# Mutating a nanobody against the Lon protease N-terminal domain

Target, the N-terminal domain of Lon protease from Trichlorobacter lovleyi: LPLLPIRDVVVYPFMIIPLFVGREMSIKAVDQALAGDRMIMLATQHDIGDEDPTPDKIYNVGTVAMIMRMLKLPDGRVKILVQGLVKARIAEFVEFKPFHTVRIERLVEPVAVDNLETEALMRTVREQLAKIAELGKQISPEVMVILENITDPGSMADLIASNLGLKLSEAQMLLEIEDPVRRLTKVNDLLAREH

Starting nanobody: EVQVVESGGGLVQPGGSLRLSCAASGFTLDPDIHDLGWYRQAPGNQHERVAIIDLIDITEYPDSVKGRFTISRDNAKNTGYLQMNSLKSEDTAVYYCATTLNILAPYILTYWGQGTQVTVSS

Co-folded model of the target and the binder:
């Protein structure tokens, strides 16, 4: 797959997000994906300021995404709308020019255990979020409405994490937790820290 | 409360123009997270989408209005717009704006305005 190193966000599965693409190698990676099956590997880089990160400066767990739409801007930059599909590990860097090409291994998320403990965790998380929202913290009211309707603990964890303003390292650590209930538990711990 | 309110409807003669506004309140209209769409419904008919602008500013229009209608938004004013030119009697309808938060599949959240009447009549 073509690799798109991401500077300032961790992309989780099923997220729909616009990305600005300005680096020449990244634009070529996008063009290659669009010429094929629209699939691209998204992996966050360690340092936002790194213009040409080496493999050891790119997190090796990321998200395979589909490029839904692309718009070329007059200034040469590209906007893309992506949808995350599945977590993956970079197994190998295959090529480095004209852009990074990687071989990936899919990371299959375990099915969340559907029991009273999971339901109680989800209720506790919603209560924590309601308290934070009353204190005027960072989560917008429309995201809160979506969170009230989520029945999947993995998706709940991922949406909350993307809206907490976490450090990239924290957001990446959450991405690397495969079990959705454990991931939501960790998000709940992070929410308690915001009090 | 999160809501959108339309304005700018009214009575206009065929060939005329109107500009509809969609003012957001209770939230900031952000092109990175909201699609903006305009819909219309004539009596006895279903909703028809007449314009959409997506998260990367790509616009789409049905053939019935393409070239006559233009969607836009002004994020500094927290407002979306529909410019309607060369109006025809068949454009007579209640026009609704809608904002769609579609940031995590399959969860979609759409806020609808109450509608503004547009009447094209000689």
């Amino acid at each position: 797959l073509p690799l798109l190193p991401i500077r300032d966000v961790v992309v989780y599965p099923f997220m729909i997000i616009p990305l600005f693409v300005g680096r020449e190698m990244s634009i070529k990676a996008v063009d290659q994906a669009l010429a094929g099956d629209r699939m691209i590997m998204l992996a966050t880089q360690h340092d936002i300021g790194d213009e040409d990160p080496t493999p050891d400066k790119i997190y090796n767990v990321g998200t395979v995404a589909m490029i839904m739409r692309m718009l070329k801007l007059p200034d040469g930059r590209v906007k893309i709308l992506v949808q995350g599909l599945v977590k993956a590990r970079i197994a190998e860097f295959v090529e480095f020019k004209p852009f990074h090409t990687v071989r990936i291994e899919r990371l299959v998320e375990p099915v969340a255990v559907d029991n009273l403990e999971t339901e109680a965790l989800m209720r506790t998380v919603r209560e924590q979020l309601a308290k934070i929202a009353e204190l005027g913290k960072q989560i917008s009211p429309e995201v809160m409405v979506i969170l009230e309707n989520i029945t999947d603990p993995g998706s709940m964890a991922d949406l909350i994490a993307s809206n907490l303003g976490l450090k990239l390292s924290e957001a990446q650590m959450l991405l690397e937790i495969e079990d959705p209930v454990r991931r939501l538990t960790k998000v709940n711990d992070l929410l308690a820290r915001e009090h | 409360e999160v809501q959108v309110v339309e304005s700018g409807g009214g009575l206009v003669q065929p060939g005329g123009s109107l500009r509809l506004s969609c003012a957001a309140s209770g939230f900031t209209l952000d092109p990175d997270i909201h699609d903006l769409g305009w819909y219309r419904q004539a009596p006895g008919n279903q909703h028809e989408r007449v314009a959409i602008i997506d998260l990367i500013d790509i616009t789409e229009y049905p053939d019935s209005v393409k070239g006559r209608f233009t969607i836009s938004r002004d994020n500094a004013k927290n407002t979306g717009y529909l410019q309607m030119n060369s109006l025809k009697s068949e454009d007579t309808a209640v026009y609704y704006c809608a904002t769609t938060l579609n940031i995590l599949a399959p969860y979609i959240l759409t806020y609808w305005g109450q509608g503004t009447q547009v009447t094209v009549s000689s």

The site spans strands and helices. The binder's CDR2 lies on target strand residues, including R69, K79 and L81. CDR3 pairs with the backbone of target F14 and I16 and, with CDR1, meets the helix carrying target E142.

All structures and binding outcomes here are computed, not measured. Numbering is sequential along each chain, without an antibody scheme. Each variant is built on and compared with the reference, the best design so far.

## F27N

What follows when F27N puts a small amide in place of a CDR1 ring?

Result: The modelled interaction probably gets weaker, and the reference stays. Binder F27 rests against target E142, whereas N27 meets target P141. Binder H34 also shifts its hydrogen bond from E142 to the backbone of target I16, so the ring may help position CDR1.

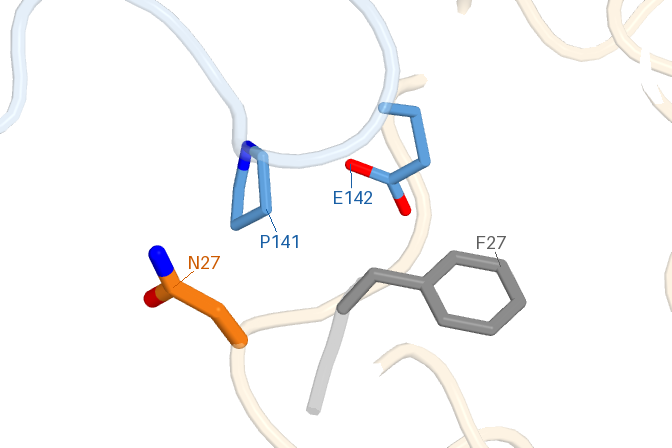
F27N beside target P141 and E142, with the old side chain gray, the new one orange and target residues blue. Throughout, dashed lines are the polar contacts of just the one model drawn; the description keeps to bonds found in a majority of the models.

## N102G

How does the design respond when N102G removes a CDR3 side chain?

Result: The modelled interaction becomes far weaker, so N102 stays. Both residues only graze target I16, leaving the loss unexplained by contacts. Glycine's flexibility may unsettle the loop.

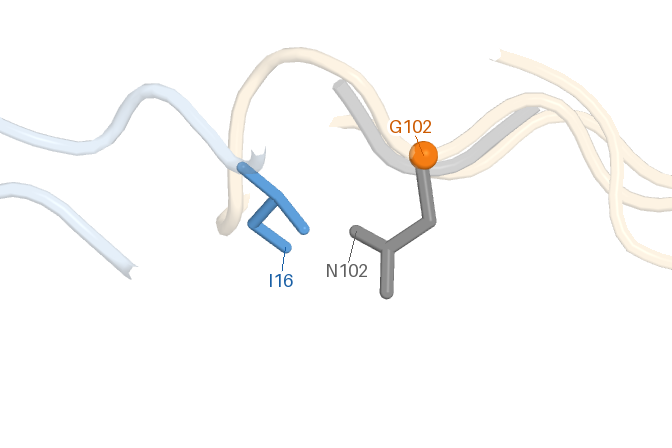
N102G near target I16.

## I103M

Does I103M, which exchanges a branched CDR3 side chain for an unbranched one, make a difference?

Result: The modelled interaction is about the same, and the mutation is not kept. Either residue touches target L159 and forms a backbone hydrogen bond with target I16, a bond that needs no particular side chain.

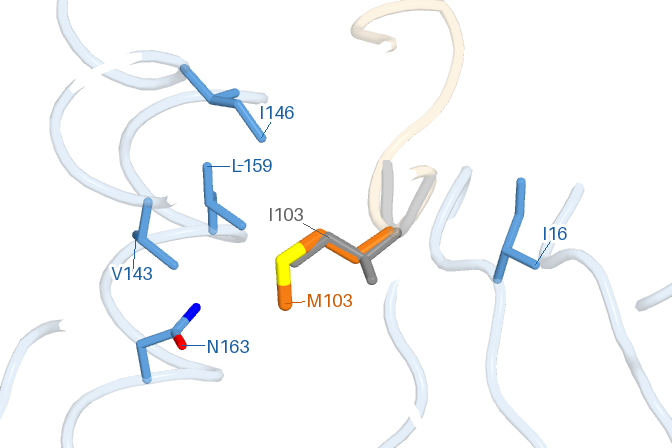
I103M among target I16, I146 and L159.

## D32V/H34S/L55M

What happens when D32V and H34S in CDR1 accompany L55M in CDR2?

Result: Together they weaken the modelled interaction, and the reference stands. Binder V32 keeps the contact with target P18, and M55 adds target I16 to L81. Binder S34 loses the histidine's hydrogen bond to target E142, although binder T28 now bonds there. That rearrangement may be costly, but this variant isolates no single mutation.

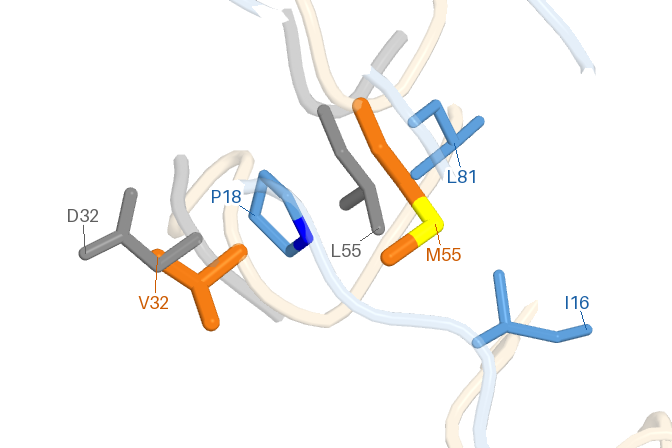
L55M and D32V with target I16, P18 and L81.

## L104K

What is the effect of L104K, which brings a positive charge into CDR3?

Result: Little changes in the strength of the modelled interaction, so L104 remains. Lysine keeps target F14 and M15, trades target L159 for S155, and hydrogen-bonds to the backbone of target P13. Losses elsewhere, including binder E60's salt bridge to target R69, may offset the gains.

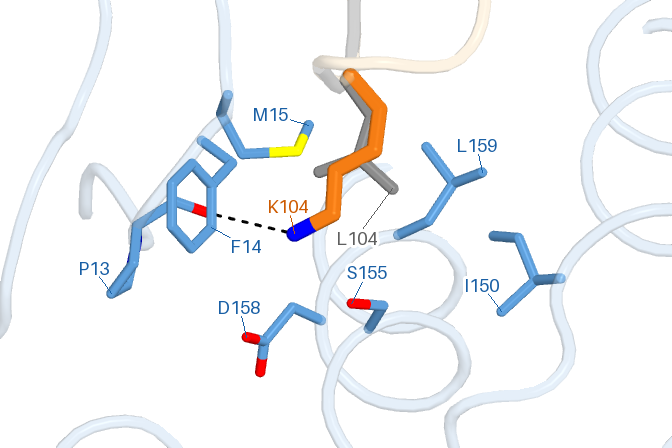
L104K with target P13, F14, M15, S155 and L159.

## D35I/N102I/L104F

How do D35I in CDR1 and N102I/L104F in CDR3 fare together?

Result: The modelled interaction gets stronger, and this variant becomes the reference. Binder F104 retains leucine's contacts with target F14, M15 and L159 and extends to S155 and D158. Binder position 35 still has no lasting target contact, and 102 still only brushes target I16. The ring plausibly fills the space between strand and helix better, though either isoleucine could contribute by shaping the binder.

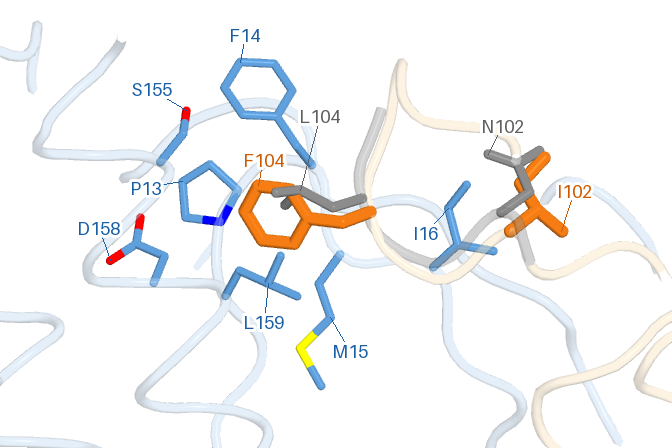
L104F and N102I with target F14, M15, I16, S155, D158 and L159.

## L55V/E60W/L101R

What comes of combining L55V/E60W in CDR2 with L101R in CDR3?

Result: A far weaker modelled interaction leaves the reference in place. Binder V55 still touches target L81, but W60 forfeits the salt bridge to target R69. Binder R101 gains a salt bridge to target E142 and hydrogen bonds to S140 and N163, while losing leucine's contact with target I146. New polar bonds may not repay the cost of partly burying a charge, although the blame cannot be divided among the mutations.

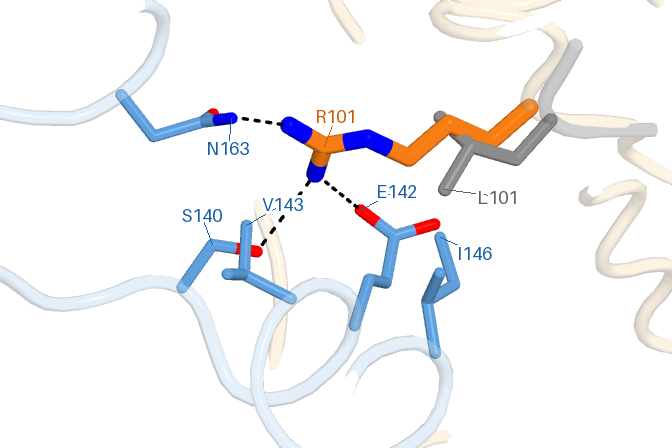
L101R with target S140, E142, I146 and N163.

## L55M

What does L55M in CDR2 do by itself?

Result: The modelled interaction gets slightly stronger, and M55 joins the reference. Leucine reaches only target L81, while the longer methionine also reaches target I16, probably covering more nonpolar surface. This suggests that the earlier D32V/H34S/L55M loss stems from its CDR1 mutations, though the backgrounds differ.

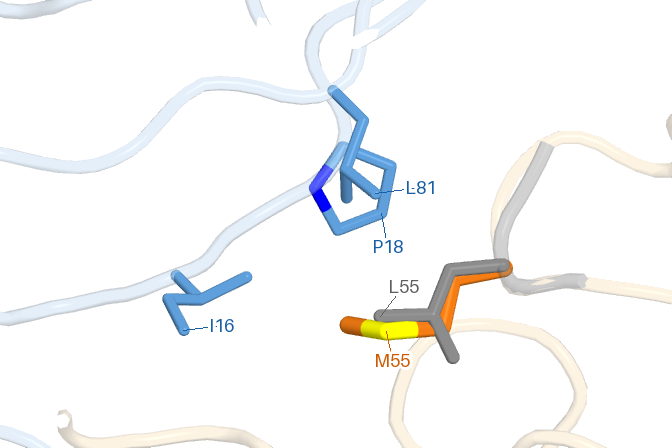
L55M beside target I16, P18 and L81.

## I58L

Does it matter when I58L moves the branch point of a CDR2 side chain?

Result: The modelled interaction holds roughly steady, so I58 is retained. Both isomers lie against target R69 and L71, a surface that seems to accept either shape.

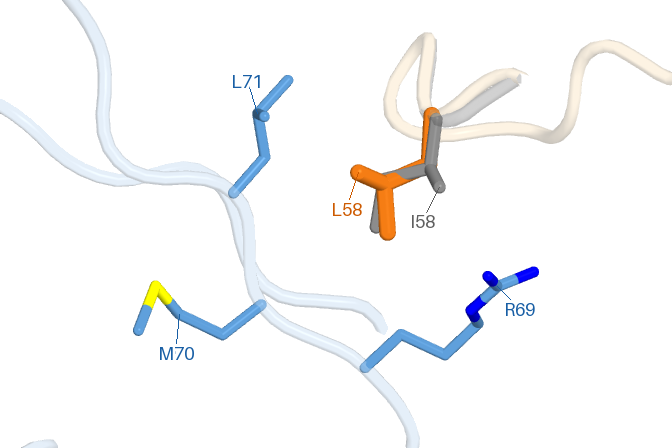
I58L beside target R69, M70 and L71.

## Y107V

How does Y107V, which replaces a CDR3 ring with a compact side chain, turn out?

Result: It weakens the modelled interaction and is dropped. Tyrosine spans target I146, N149 and I150, but valine misses I150. Binder F104 picks up that residue, apparently without making up for the broad cover of the tyrosine ring.

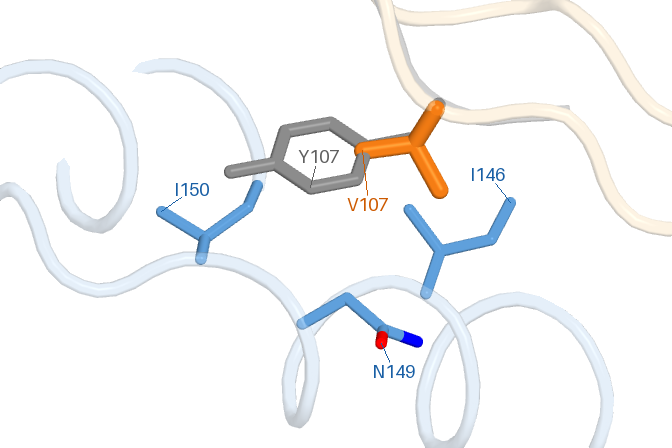
Y107V with target I146, N149 and I150.

## I108T

What happens when I108T makes a CDR3 position more polar?

Result: The modelled interaction is essentially unchanged, as is the reference. Neither residue has a stable target contact, which probably explains the tolerance. Binder I103 regains contact with target L159 to no evident benefit.

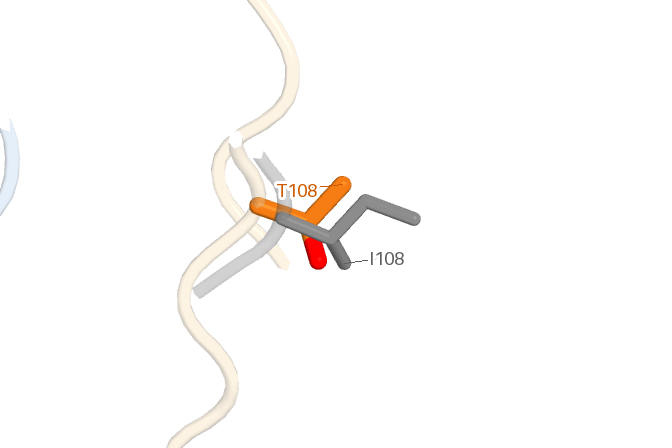
I108T, with no target residue close enough to be drawn.

## F104W/A105I/L109F

What follows when F104W/A105I/L109F enlarges three CDR3 side chains?

Result: The modelled interaction gets much weaker, and none is kept. Binder W104 trades target S155 for M15, I105 adds target I16 and Q83 while keeping its backbone bond, and F109 adds target I146. Meanwhile, target E142 loses its contact with binder F27 and its hydrogen bond from binder H34. The combined bulk may displace CDR1, so local gains need not mean a better overall fit.

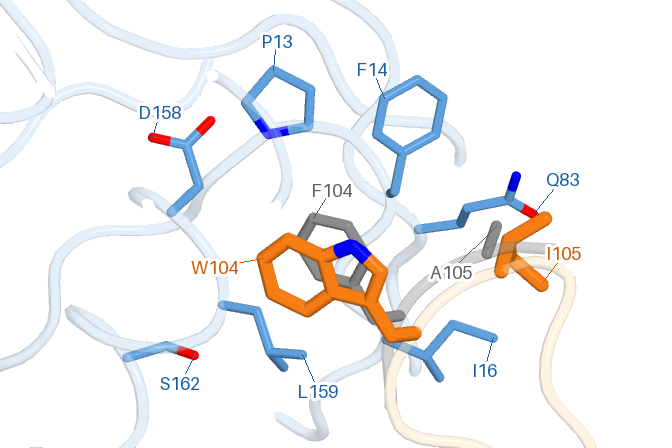
F104W and A105I with target F14, I16, Q83, D158 and L159.

## I33R

What is the effect of I33R, which places a long, charged side chain in CDR1?

Result: A stronger modelled interaction makes this the new reference. Isoleucine has no lasting target contact, whereas arginine hydrogen-bonds to target N163. Its reach probably lets it add a polar bond without sacrificing existing contacts.

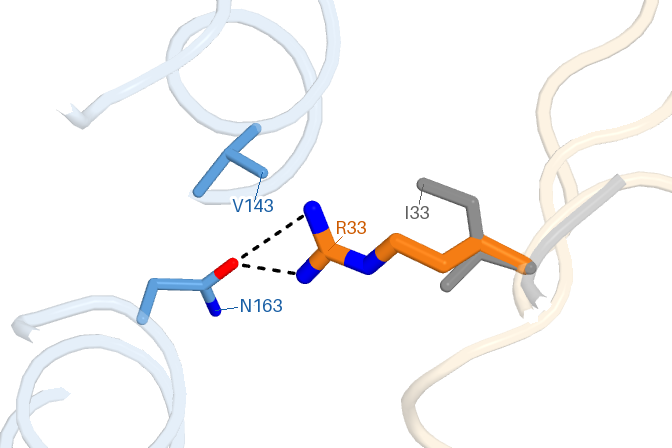
I33R near target V143 and N163.

## M55L/F104Y/A105P

How does M55L in CDR2 combine with F104Y/A105P in CDR3?

Result: The modelled interaction weakens, and the reference stays. Binder L55 gives up target I16, while Y104 hydrogen-bonds to target S155 and trades D158 for M15. Binder P105 touches target I16 but loses alanine's backbone bond to target F14. Proline lacks an amide hydrogen, making it a plausible cause, although undoing L55M probably contributes too.

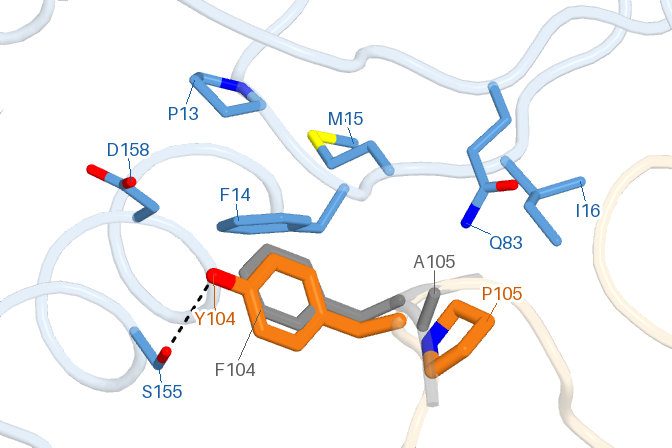
F104Y and A105P with target F14, M15, I16, S155 and D158.

## The final design

The best design carries I33R/D35I/L55M/N102I/L104F, and its modelled interaction is far stronger than that of the starting nanobody.

Final sequence: EVQVVESGGGLVQPGGSLRLSCAASGFTLDPDRHILGWYRQAPGNQHERVAIIDMIDITEYPDSVKGRFTISRDNAKNTGYLQMNSLKSEDTAVYYCATTLIIFAPYILTYWGQGTQVTVSS

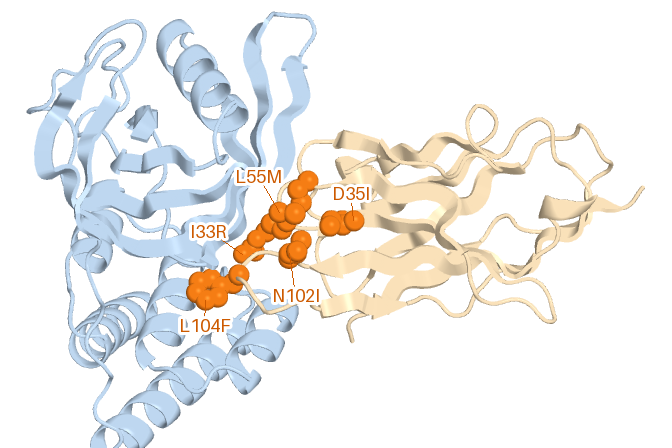
The final complex, with the target pale blue, the binder pale orange and side chains that differ from the start as orange spheres.

## What this target wants

The predictions favor a CDR3 whose backbone at 103 and 105 pairs with target I16 and F14, surrounded by nonpolar packing: leucine at 101, phenylalanine at 104 and tyrosine at 107. The support for F104 comes only together with isoleucines at binder 35 and 102.

In CDR2, they favor methionine at 55 beside the well-packed I56, with acidic D54, D57 and E60 facing target R69 and K79, although 54, 56 and 57 are never varied. In CDR1, they favor arginine at 33 reaching target N163, and probably F27 and H34 against target E142. Binder positions 58, 103 and 108 tolerate the modest mutations tried.

The predictions argue against glycine at binder 102 and a small side chain at 107. Less certainly, since these mutations come in groups, they also disfavor proline at 105, extra bulk across 104, 105 and 109, arginine at 101, and removing the acid at 60.